A nanobody against a bacterial RNA methyltransferase

The surface that the nanobody covered on its target, a bacterial RNA methyltransferase, was made of strands and neighboring loops, with aromatic and methionine side chains lying among charged ones. Every structure and outcome described here was computed, and no binding was measured.

Target sequence: MVYDQNLELAIDGVCNRWRGLKKKSMFGGIGYLLNGNMAFGIWQDHLVVRCGPKPYQECLEKDHTRVFDVTGRVMKGWVMVAPAGWAKTATLKAWMEIGRSFAKTLPPK

Starting nanobody: QVQLVESGGGLVQAGGSLKVSCAASGRTSGINAMAWFRQAPGKEREFVSGISRGGYINYADSVKGRFTISRDNTKNTVSLQMDSLKPEDTAVYYCAAQVWDGGDDPFANSTTYWGQGTQVTVSS

Predicted starting complex, target first:
Amino acid sequence: MVYDQNLELAIDGVCNRWRGLKKKSMFGGIGYLLNGNMAFGIWQDHLVVRCGPKPYQECLEKDHTRVFDVTGRVMKGWVMVAPAGWAKTATLKAWMEIGRSFAKTLPPK
Amino acid sequence: QVQLVESGGGLVQAGGSLKVSCAASGRTSGINAMAWFRQAPGKEREFVSGISRGGYINYADSVKGRFTISRDNTKNTVSLQMDSLKPEDTAVYYCAAQVWDGGDDPFANSTTYWGQGTQVTVSS
């Protein structure tokens, strides 16, 4: 198993009517790209959220979050959310909206 | 820009062990992750194991506990130690590298490079 399939199913259920999203497979994860820009995704059992630089510190202060450093450096504006932080649909959707809102500010690719 | 060459494939009896290696050359400074995939005849290519620049390691459920991915100290070589091999592990094993320009979006701005593959055959 490359990543949590229950999380993928839950994400798909929340965003099935959202326009402009494409999935992109990564080694050990999956990204949901809004008009070519990463919004949110999965790494192993963690939800990855691209919150952007302005909300970043506030997002890190929330329960069940940690830095995104899969690349070998801490990526400012990106957080990982542990299973306890995405287990409920309402909380999952709130995180996904954060990523969606940031990605909407970026030029399409 | 990145070339990947696999080695170490071969024929092995069920229950045996084999190590495959992948050497990366060219513009390797941009490699964000390296992985092994495999493809059995008539099947789709599937992920086996990967290791990221950040040191995160993944395994497909079918190989957990039997396969171990590692990176050389030089960080230009990735290896896959395959123990307790089964006939269903028979496949062409492909090395892959994800290369990223170091910008602000490693998902959107990455390219995958593939090796040519090495055959692993596990006889019963």

Residues are numbered sequentially along each chain, not by an antibody scheme, and CDR1 to CDR3 are the nanobody's binding loops. Each candidate was made by changing the current lead, initially the starting nanobody, and its changes were kept only if it was predicted to bind better.

1. The first candidate had serine in place of Arg53, a CDR2 residue that rested against the target's Thr71 and Gly72. The swap was predicted to leave an about equally good binder, and the lead stood. Serine only grazed that target loop, so the long, charged side chain had apparently contributed little.

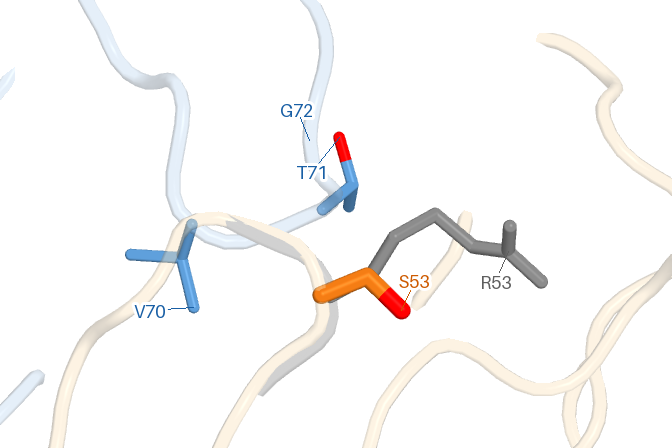
Serine in place of Arg53 beside target Val70, Thr71 and Gly72, with the old side chain gray, the new one orange and target residues blue. Throughout, dashed lines are the polar contacts of just the one model drawn; the description keeps to bonds found in a majority of the models.

2. Next came valine in place of Ala33, which lay in CDR1 against the target's Phe27. This variant was computed to bind better and became the current lead. Valine kept Phe27 and also reached target Trp43, while the binder's Gln98 gained a hydrogen bond to the Phe27 backbone. A little more hydrocarbon probably filled space between the aromatic rings.

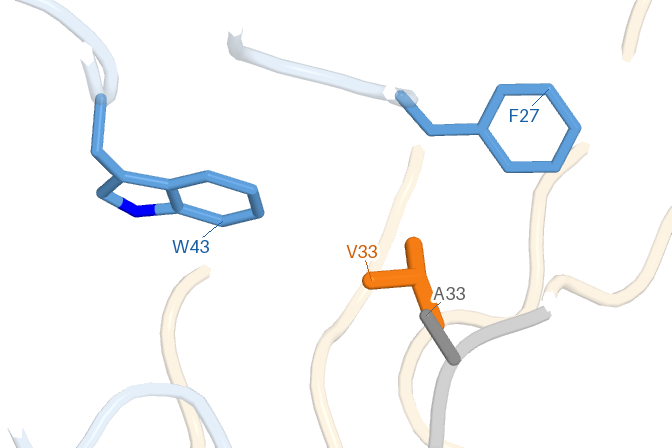
Valine in place of Ala33, with target Phe27 and Trp43.

3. Isoleucine was tried in place of Gln98, the CDR3 residue that packed on target Met26 and Phe27 and bonded to the latter's backbone. The modelled complex suggested much looser binding. Isoleucine retained only the Phe27 packing, and the binder's Val33 lost target Trp43. A branched, nonpolar side chain seemed ill suited to this stretch of target backbone.

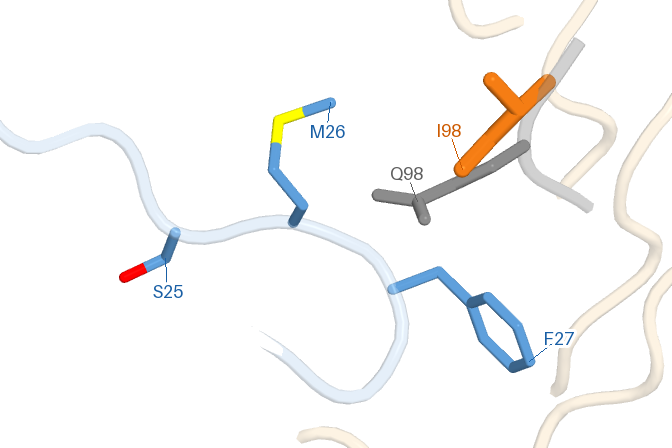
Isoleucine in place of Gln98, with target Ser25, Met26 and Phe27.

4. This candidate carried methionine in place of Ile57, whose backbone in CDR2 was hydrogen-bonded to target Gln44. It was predicted to bind more loosely than the lead. The bond survived, and the contacts did not explain the loss.

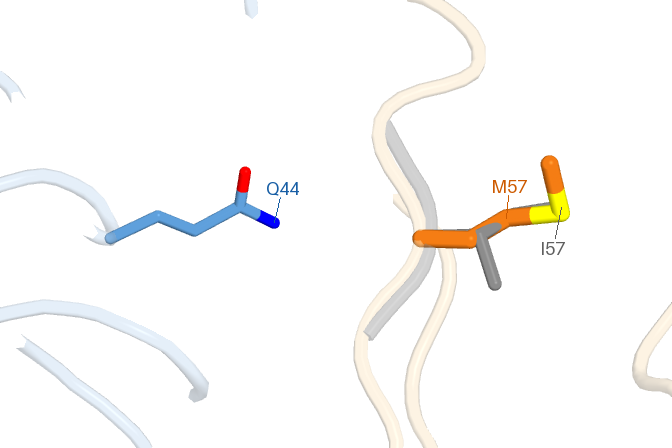
Methionine in place of Ile57, with target Gln44.

5. Arginine in place of Gly54 (CDR2) was combined with aspartate in place of Ala96 and methionine in place of Asn109 (both CDR3). Gly54 had bonded backbone to backbone with target Val70, Ala96 had packed on target Phe27, and Asn109 had brushed target Lys24 and Lys109. Predicted affinity fell steeply, and the binder could not be placed reliably. Crowding at 54 or a charge against Phe27 might have been responsible, but neither was tested alone.

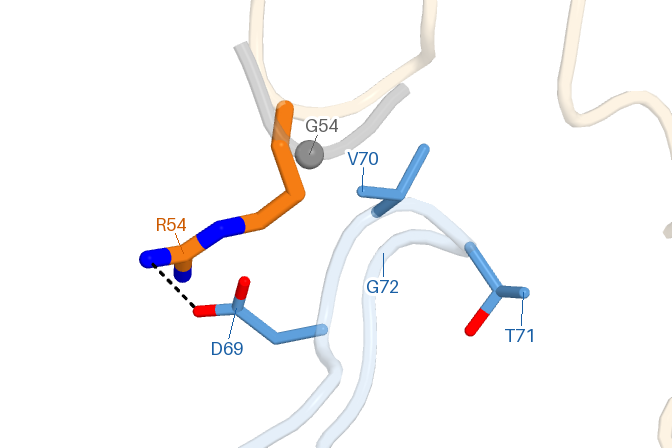
Arginine in place of Gly54, with the target loop from Asp69 to Gly72.

6. Threonine stood in place of Ser110, a CDR3 residue whose backbone bonded to target Lys24. The exchange gave a weaker predicted binder. Threonine bonded to Lys24 through its side chain instead and touched target Met26, but the binder's Ala108 lost its Lys24 bond and Phe107 lost target Ile30 and Gly31. The extra methyl group may have displaced this part of the loop.

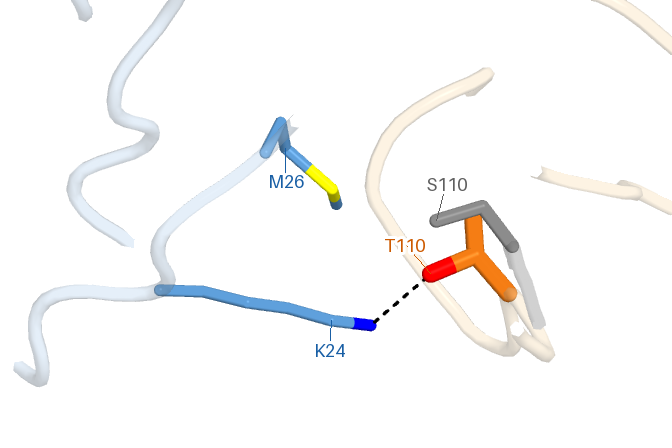
Threonine in place of Ser110, with target Lys24 and Met26.

7. Tyrosine was introduced in place of Gln98, the neighbor of target Met26 and Phe27. The resulting interface was computed to bind far worse. Tyrosine packed on both but made no bond to the backbone, while the binder's Ala35 and Phe37 lost Phe27 and Val33 lost target Trp43. The bulky ring probably disturbed the way Phe27 was seated.

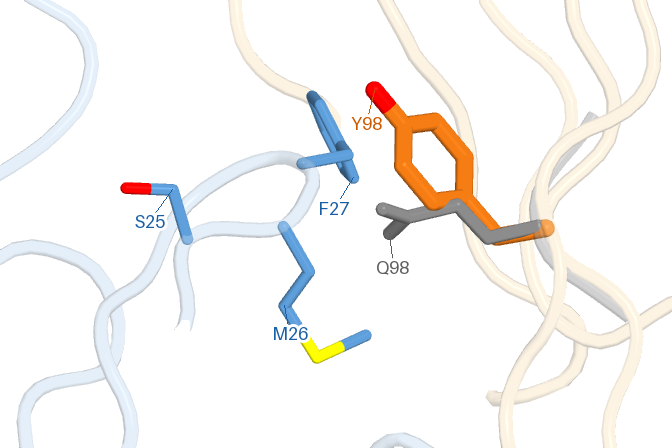
Tyrosine in place of Gln98, with target Ser25, Met26 and Phe27.

8. This candidate had tryptophan in place of Ala96, another residue packed on target Phe27. The model pointed to a large loss of binding. Tryptophan still touched the ring, but the binder's Gln98 lost its hold on Phe27, and Val33 parted from target Trp43. There appeared to be too little room for so large a side chain.

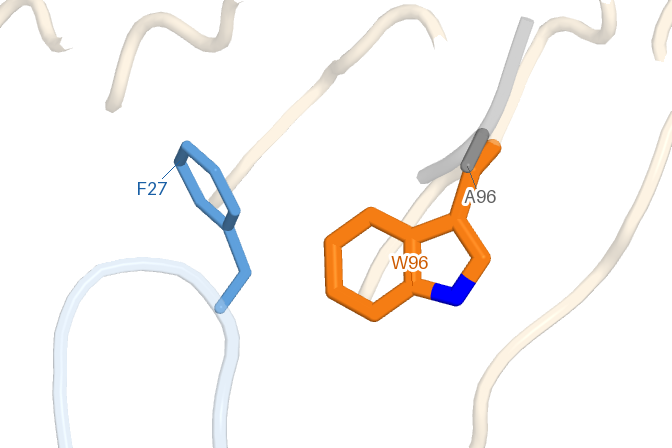
Tryptophan in place of Ala96, with target Phe27.

9. Serine in place of Gly54, leucine in place of Tyr59 and lysine in place of Phe107 came together. In CDR2, Gly54 had bonded to target Val70 and Tyr59 had skimmed target Val2; in CDR3, Phe107 had nestled among target Met26, Ile30, Gly31, Met38, Phe68 and Trp78. The candidate was expected to bind far more loosely, and no trustworthy complex emerged. A charge in that hydrophobic pocket was a plausible cause, though not an isolated one.

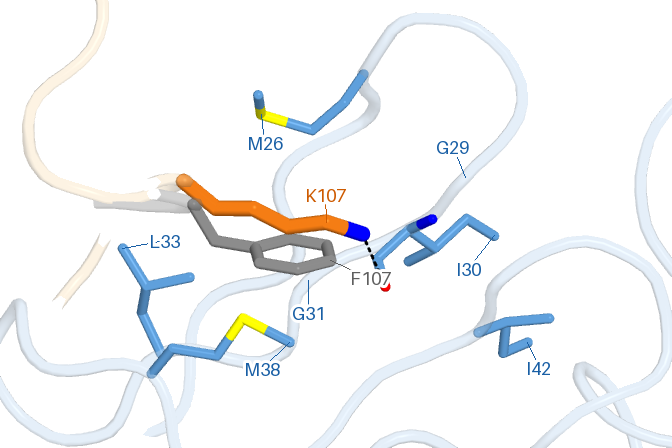
Lysine in place of Phe107, with target residues including Met26, Ile30 and Met38.

10. The next changes were serine in place of Asn32, tryptophan in place of Val33 and arginine in place of Ser110. The old residues had met the target at Thr71, at Phe27 and Trp43, and at Lys24, respectively. Computed affinity came out much lower. Serine made no lasting contact, tryptophan kept both aromatic partners, and arginine brought its positive charge close to Lys24. Repulsion and crowding could both have contributed.

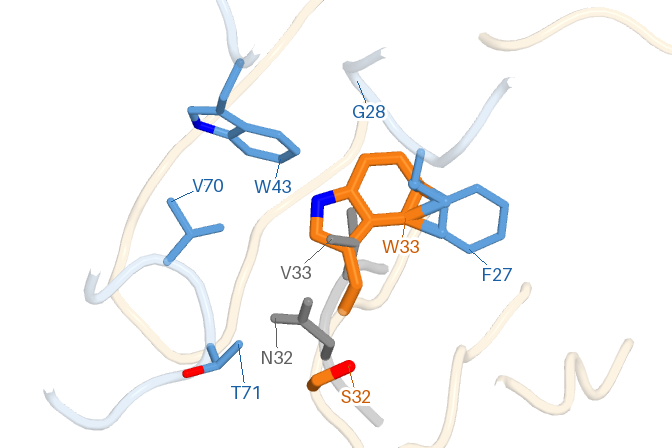
Tryptophan in place of Val33 and serine in place of Asn32, with target residues including Phe27, Trp43 and Thr71.

11. Within CDR3, methionine in place of Ala97 joined isoleucine in place of Trp100 and tryptophan in place of Ser110. Ala97 had grazed target Phe27, Trp100 had covered target Thr71 and Met75, and Ser110 had bonded to target Lys24. Together they left a far weaker predicted binder. Methionine remained marginal, isoleucine scarcely reached Thr71, and the new tryptophan lay on Lys24 and target Met26. Backbone bonds from the binder's Gly102 and Phe107 also vanished, suggesting a shifted loop for which no single change could be blamed.

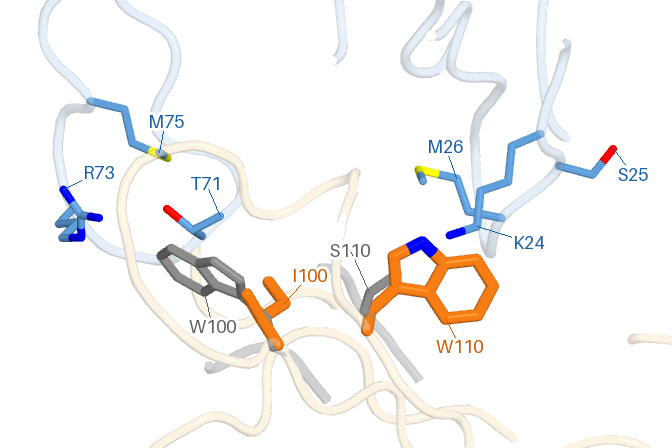
Tryptophan in place of Ser110 and isoleucine in place of Trp100, with target residues including Lys24, Met26, Thr71 and Met75.

12. Leucine was put in place of Ile57, which met target Gln44 through its backbone. This variant was predicted to bind much as the lead did and was not kept. The bond persisted, as it had with methionine, so the contacts left the difference between them unexplained.

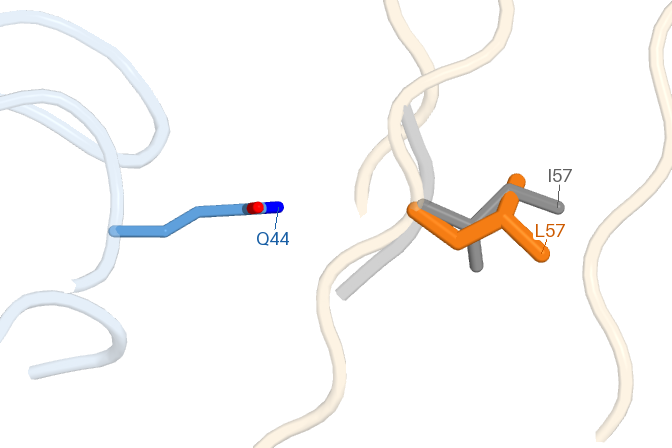
Leucine in place of Ile57, with target Gln44.

13. Alanine was tried in place of Pro106, which sat in CDR3 against target Thr71, Met75 and Trp78. The modelled complex indicated looser binding. Alanine touched target Phe68 and Trp78, but the binder's Gly102 and Gly103 lost their bonds to target Arg73, and Asp104 its salt bridge to target Arg50. Proline's rigid ring had probably held the loop in shape.

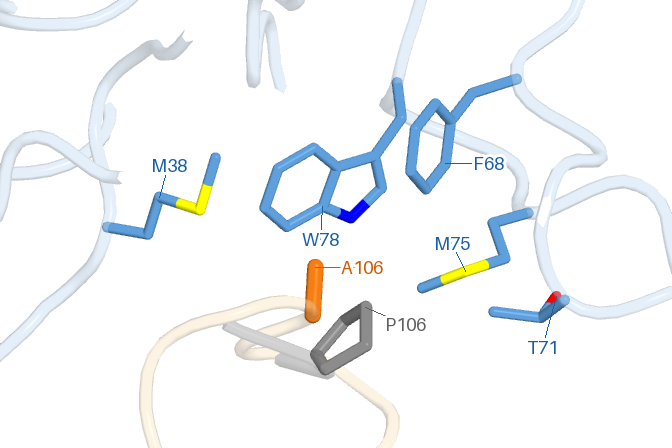
Alanine in place of Pro106, with target residues including Phe68, Thr71, Met75 and Trp78.

14. This candidate combined arginine in place of Tyr59, glycine in place of Asp105 and histidine in place of Phe107. Tyr59 had been peripheral, Asp105 had formed a salt bridge with target Arg50 and bonded to the target's Met38 backbone, and Phe107 had filled the hydrophobic pocket. It was predicted to be far looser than the lead. Arginine found no steady partner, and glycine and histidine hardly met the target. Losing salt bridge and pocket together probably unmoored CDR3.

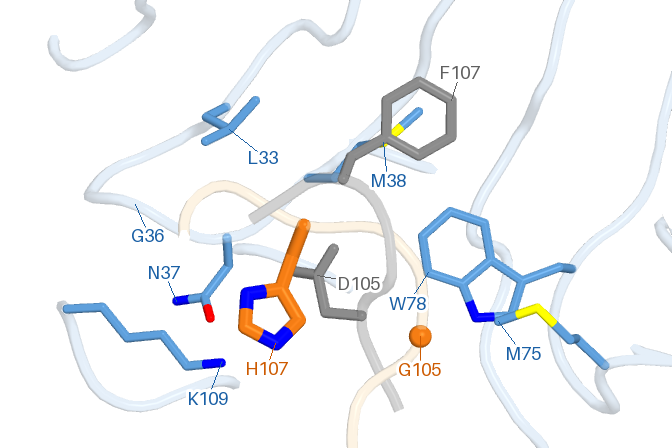
Histidine in place of Phe107 and glycine in place of Asp105, with target residues including Met38, Met75, Trp78 and Lys109.

15. Serine in place of Asn32 and serine in place of Arg53, both residues that had touched target Thr71, accompanied glutamate in place of Gln98, beside target Met26 and Phe27. Affinity seemed higher in the prediction, and this became the current lead. Ser32 kept Thr71, Ser53 merely skimmed it, and Glu98 retained the packing without the backbone bond. The binder's Asn58 gained a bond to the target's Val2 backbone. Ser53 alone had been neutral earlier, but the gain could not be assigned to any one change.

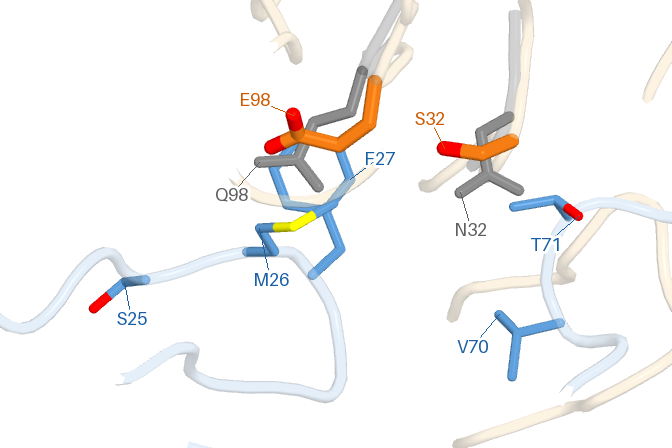
Glutamate in place of Gln98 and serine in place of Asn32, with target residues including Met26, Phe27 and Thr71.

16. Histidine in place of Asn58 came with tyrosine in place of Gly102 and isoleucine in place of Thr112. Asn58 had bonded to target Val2; in CDR3, the Gly102 backbone had bonded to target Arg73 and Thr112 had packed on target Phe27. The swaps yielded a weaker predicted binder. Histidine turned to target Trp43 and Gln44, tyrosine only brushed Arg73, and isoleucine kept Phe27. The binder's Asp104 lost its salt bridge to target Arg50, which may have been part of the cost.

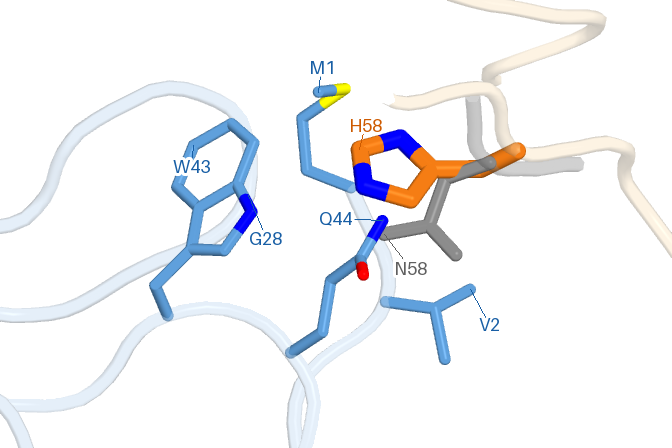
Histidine in place of Asn58, with target residues including Val2, Trp43 and Gln44.

17. Tyrosine in place of Gly102, the partner of target Arg73, was then tested alone. This interface was computed to bind worse. Tyrosine kept the backbone bond and packed on target Thr71, but as in the previous candidate, the binder's Ser32 lost Thr71, Trp100 left target Met75, and Asp104 lost its salt bridge. Tyrosine thus sufficed for these shifts, perhaps because the loop needed glycine's small size or flexibility.

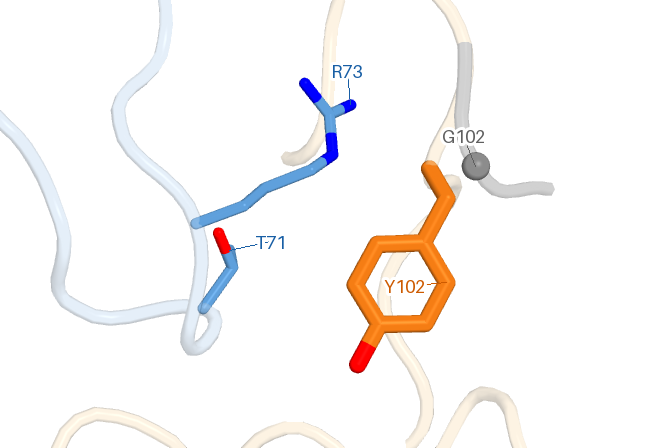
Tyrosine in place of Gly102, with target Thr71 and Arg73.

18. Glutamine was placed at position 112 in place of Thr112, which lay against target Phe27. The model suggested tighter binding, making this the current lead. Glutamine kept Phe27, the binder's Glu98 traded packing on that residue for a bond to its backbone, Phe107 reached target Val48, and the Ser110 side chain bonded to target Lys24. The longer, unbranched side chain may have let CDR3 settle more closely.

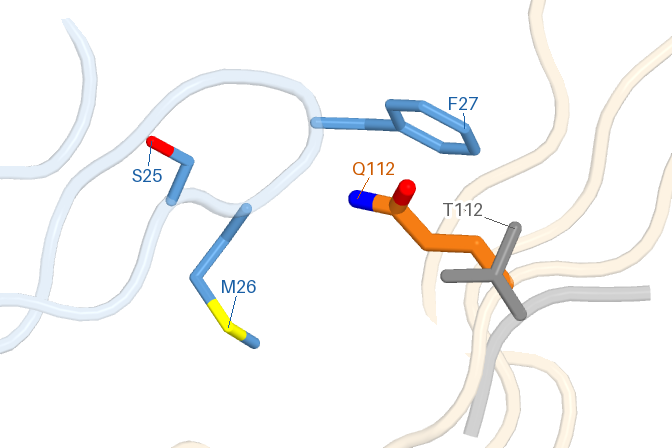
Glutamine in place of Thr112, with target Ser25, Met26 and Phe27.

19. Serine was tried in place of Ala97, which made only glancing contact with target Phe27. In the prediction it was indistinguishable from the lead, which was retained. Serine was just as remote, so its hydroxyl presumably had little to offer the interface.

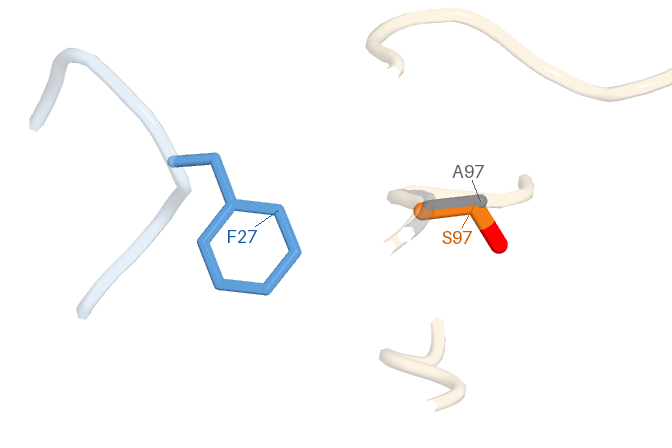
Serine in place of Ala97, with target Phe27.

The best design was candidate 18, carrying Ser32, Val33, Ser53, Glu98 and Gln112. It was predicted to bind far better than the starting nanobody, with a confidently modelled interface.

Final nanobody: QVQLVESGGGLVQAGGSLKVSCAASGRTSGISVMAWFRQAPGKEREFVSGISSGGYINYADSVKGRFTISRDNTKNTVSLQMDSLKPEDTAVYYCAAEVWDGGDDPFANSTQYWGQGTQVTVSS

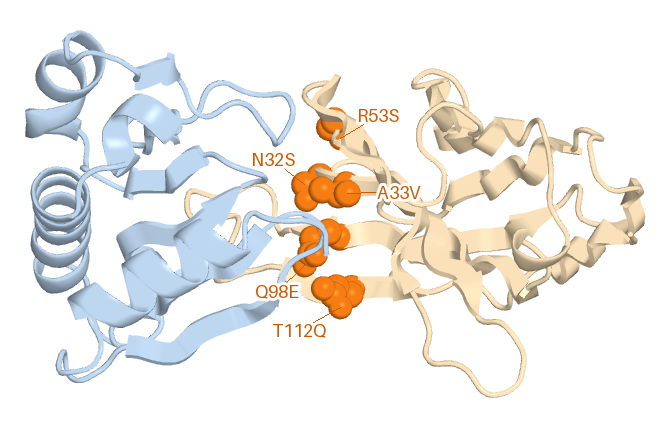
The final complex, with the target pale blue, the binder pale orange and the side chains that differ from the start as orange spheres.

The predictions favored a binder that enclosed the target's Phe27 without crowding it: valine at 33, alanine at 96, a slender polar glutamine or glutamate at 98, and glutamine at 112. In CDR3, the favored designs kept Phe107 in the hydrophobic pocket, Asp104 and Asp105 paired with target Arg50, and Trp100 over target Thr71 and Met75, although Phe107, Asp105 and Trp100 were replaced only alongside other changes. Gly102, Pro106 and a small serine at 110 appeared to preserve the loop shape that reached target Arg73, Arg50 and Lys24. In CDR2, Ser52, Gly54 and Tyr56 held the target's Asp69 and Val70, while serine at 53 and leucine at 57 were tolerated. The predictions weighed against bulky rings at 96, 98 and 102, isoleucine at 98, methionine at 57, alanine at 106 and even slight enlargement at 110, and, less certainly, against positive charge in the pocket or beside target Lys24.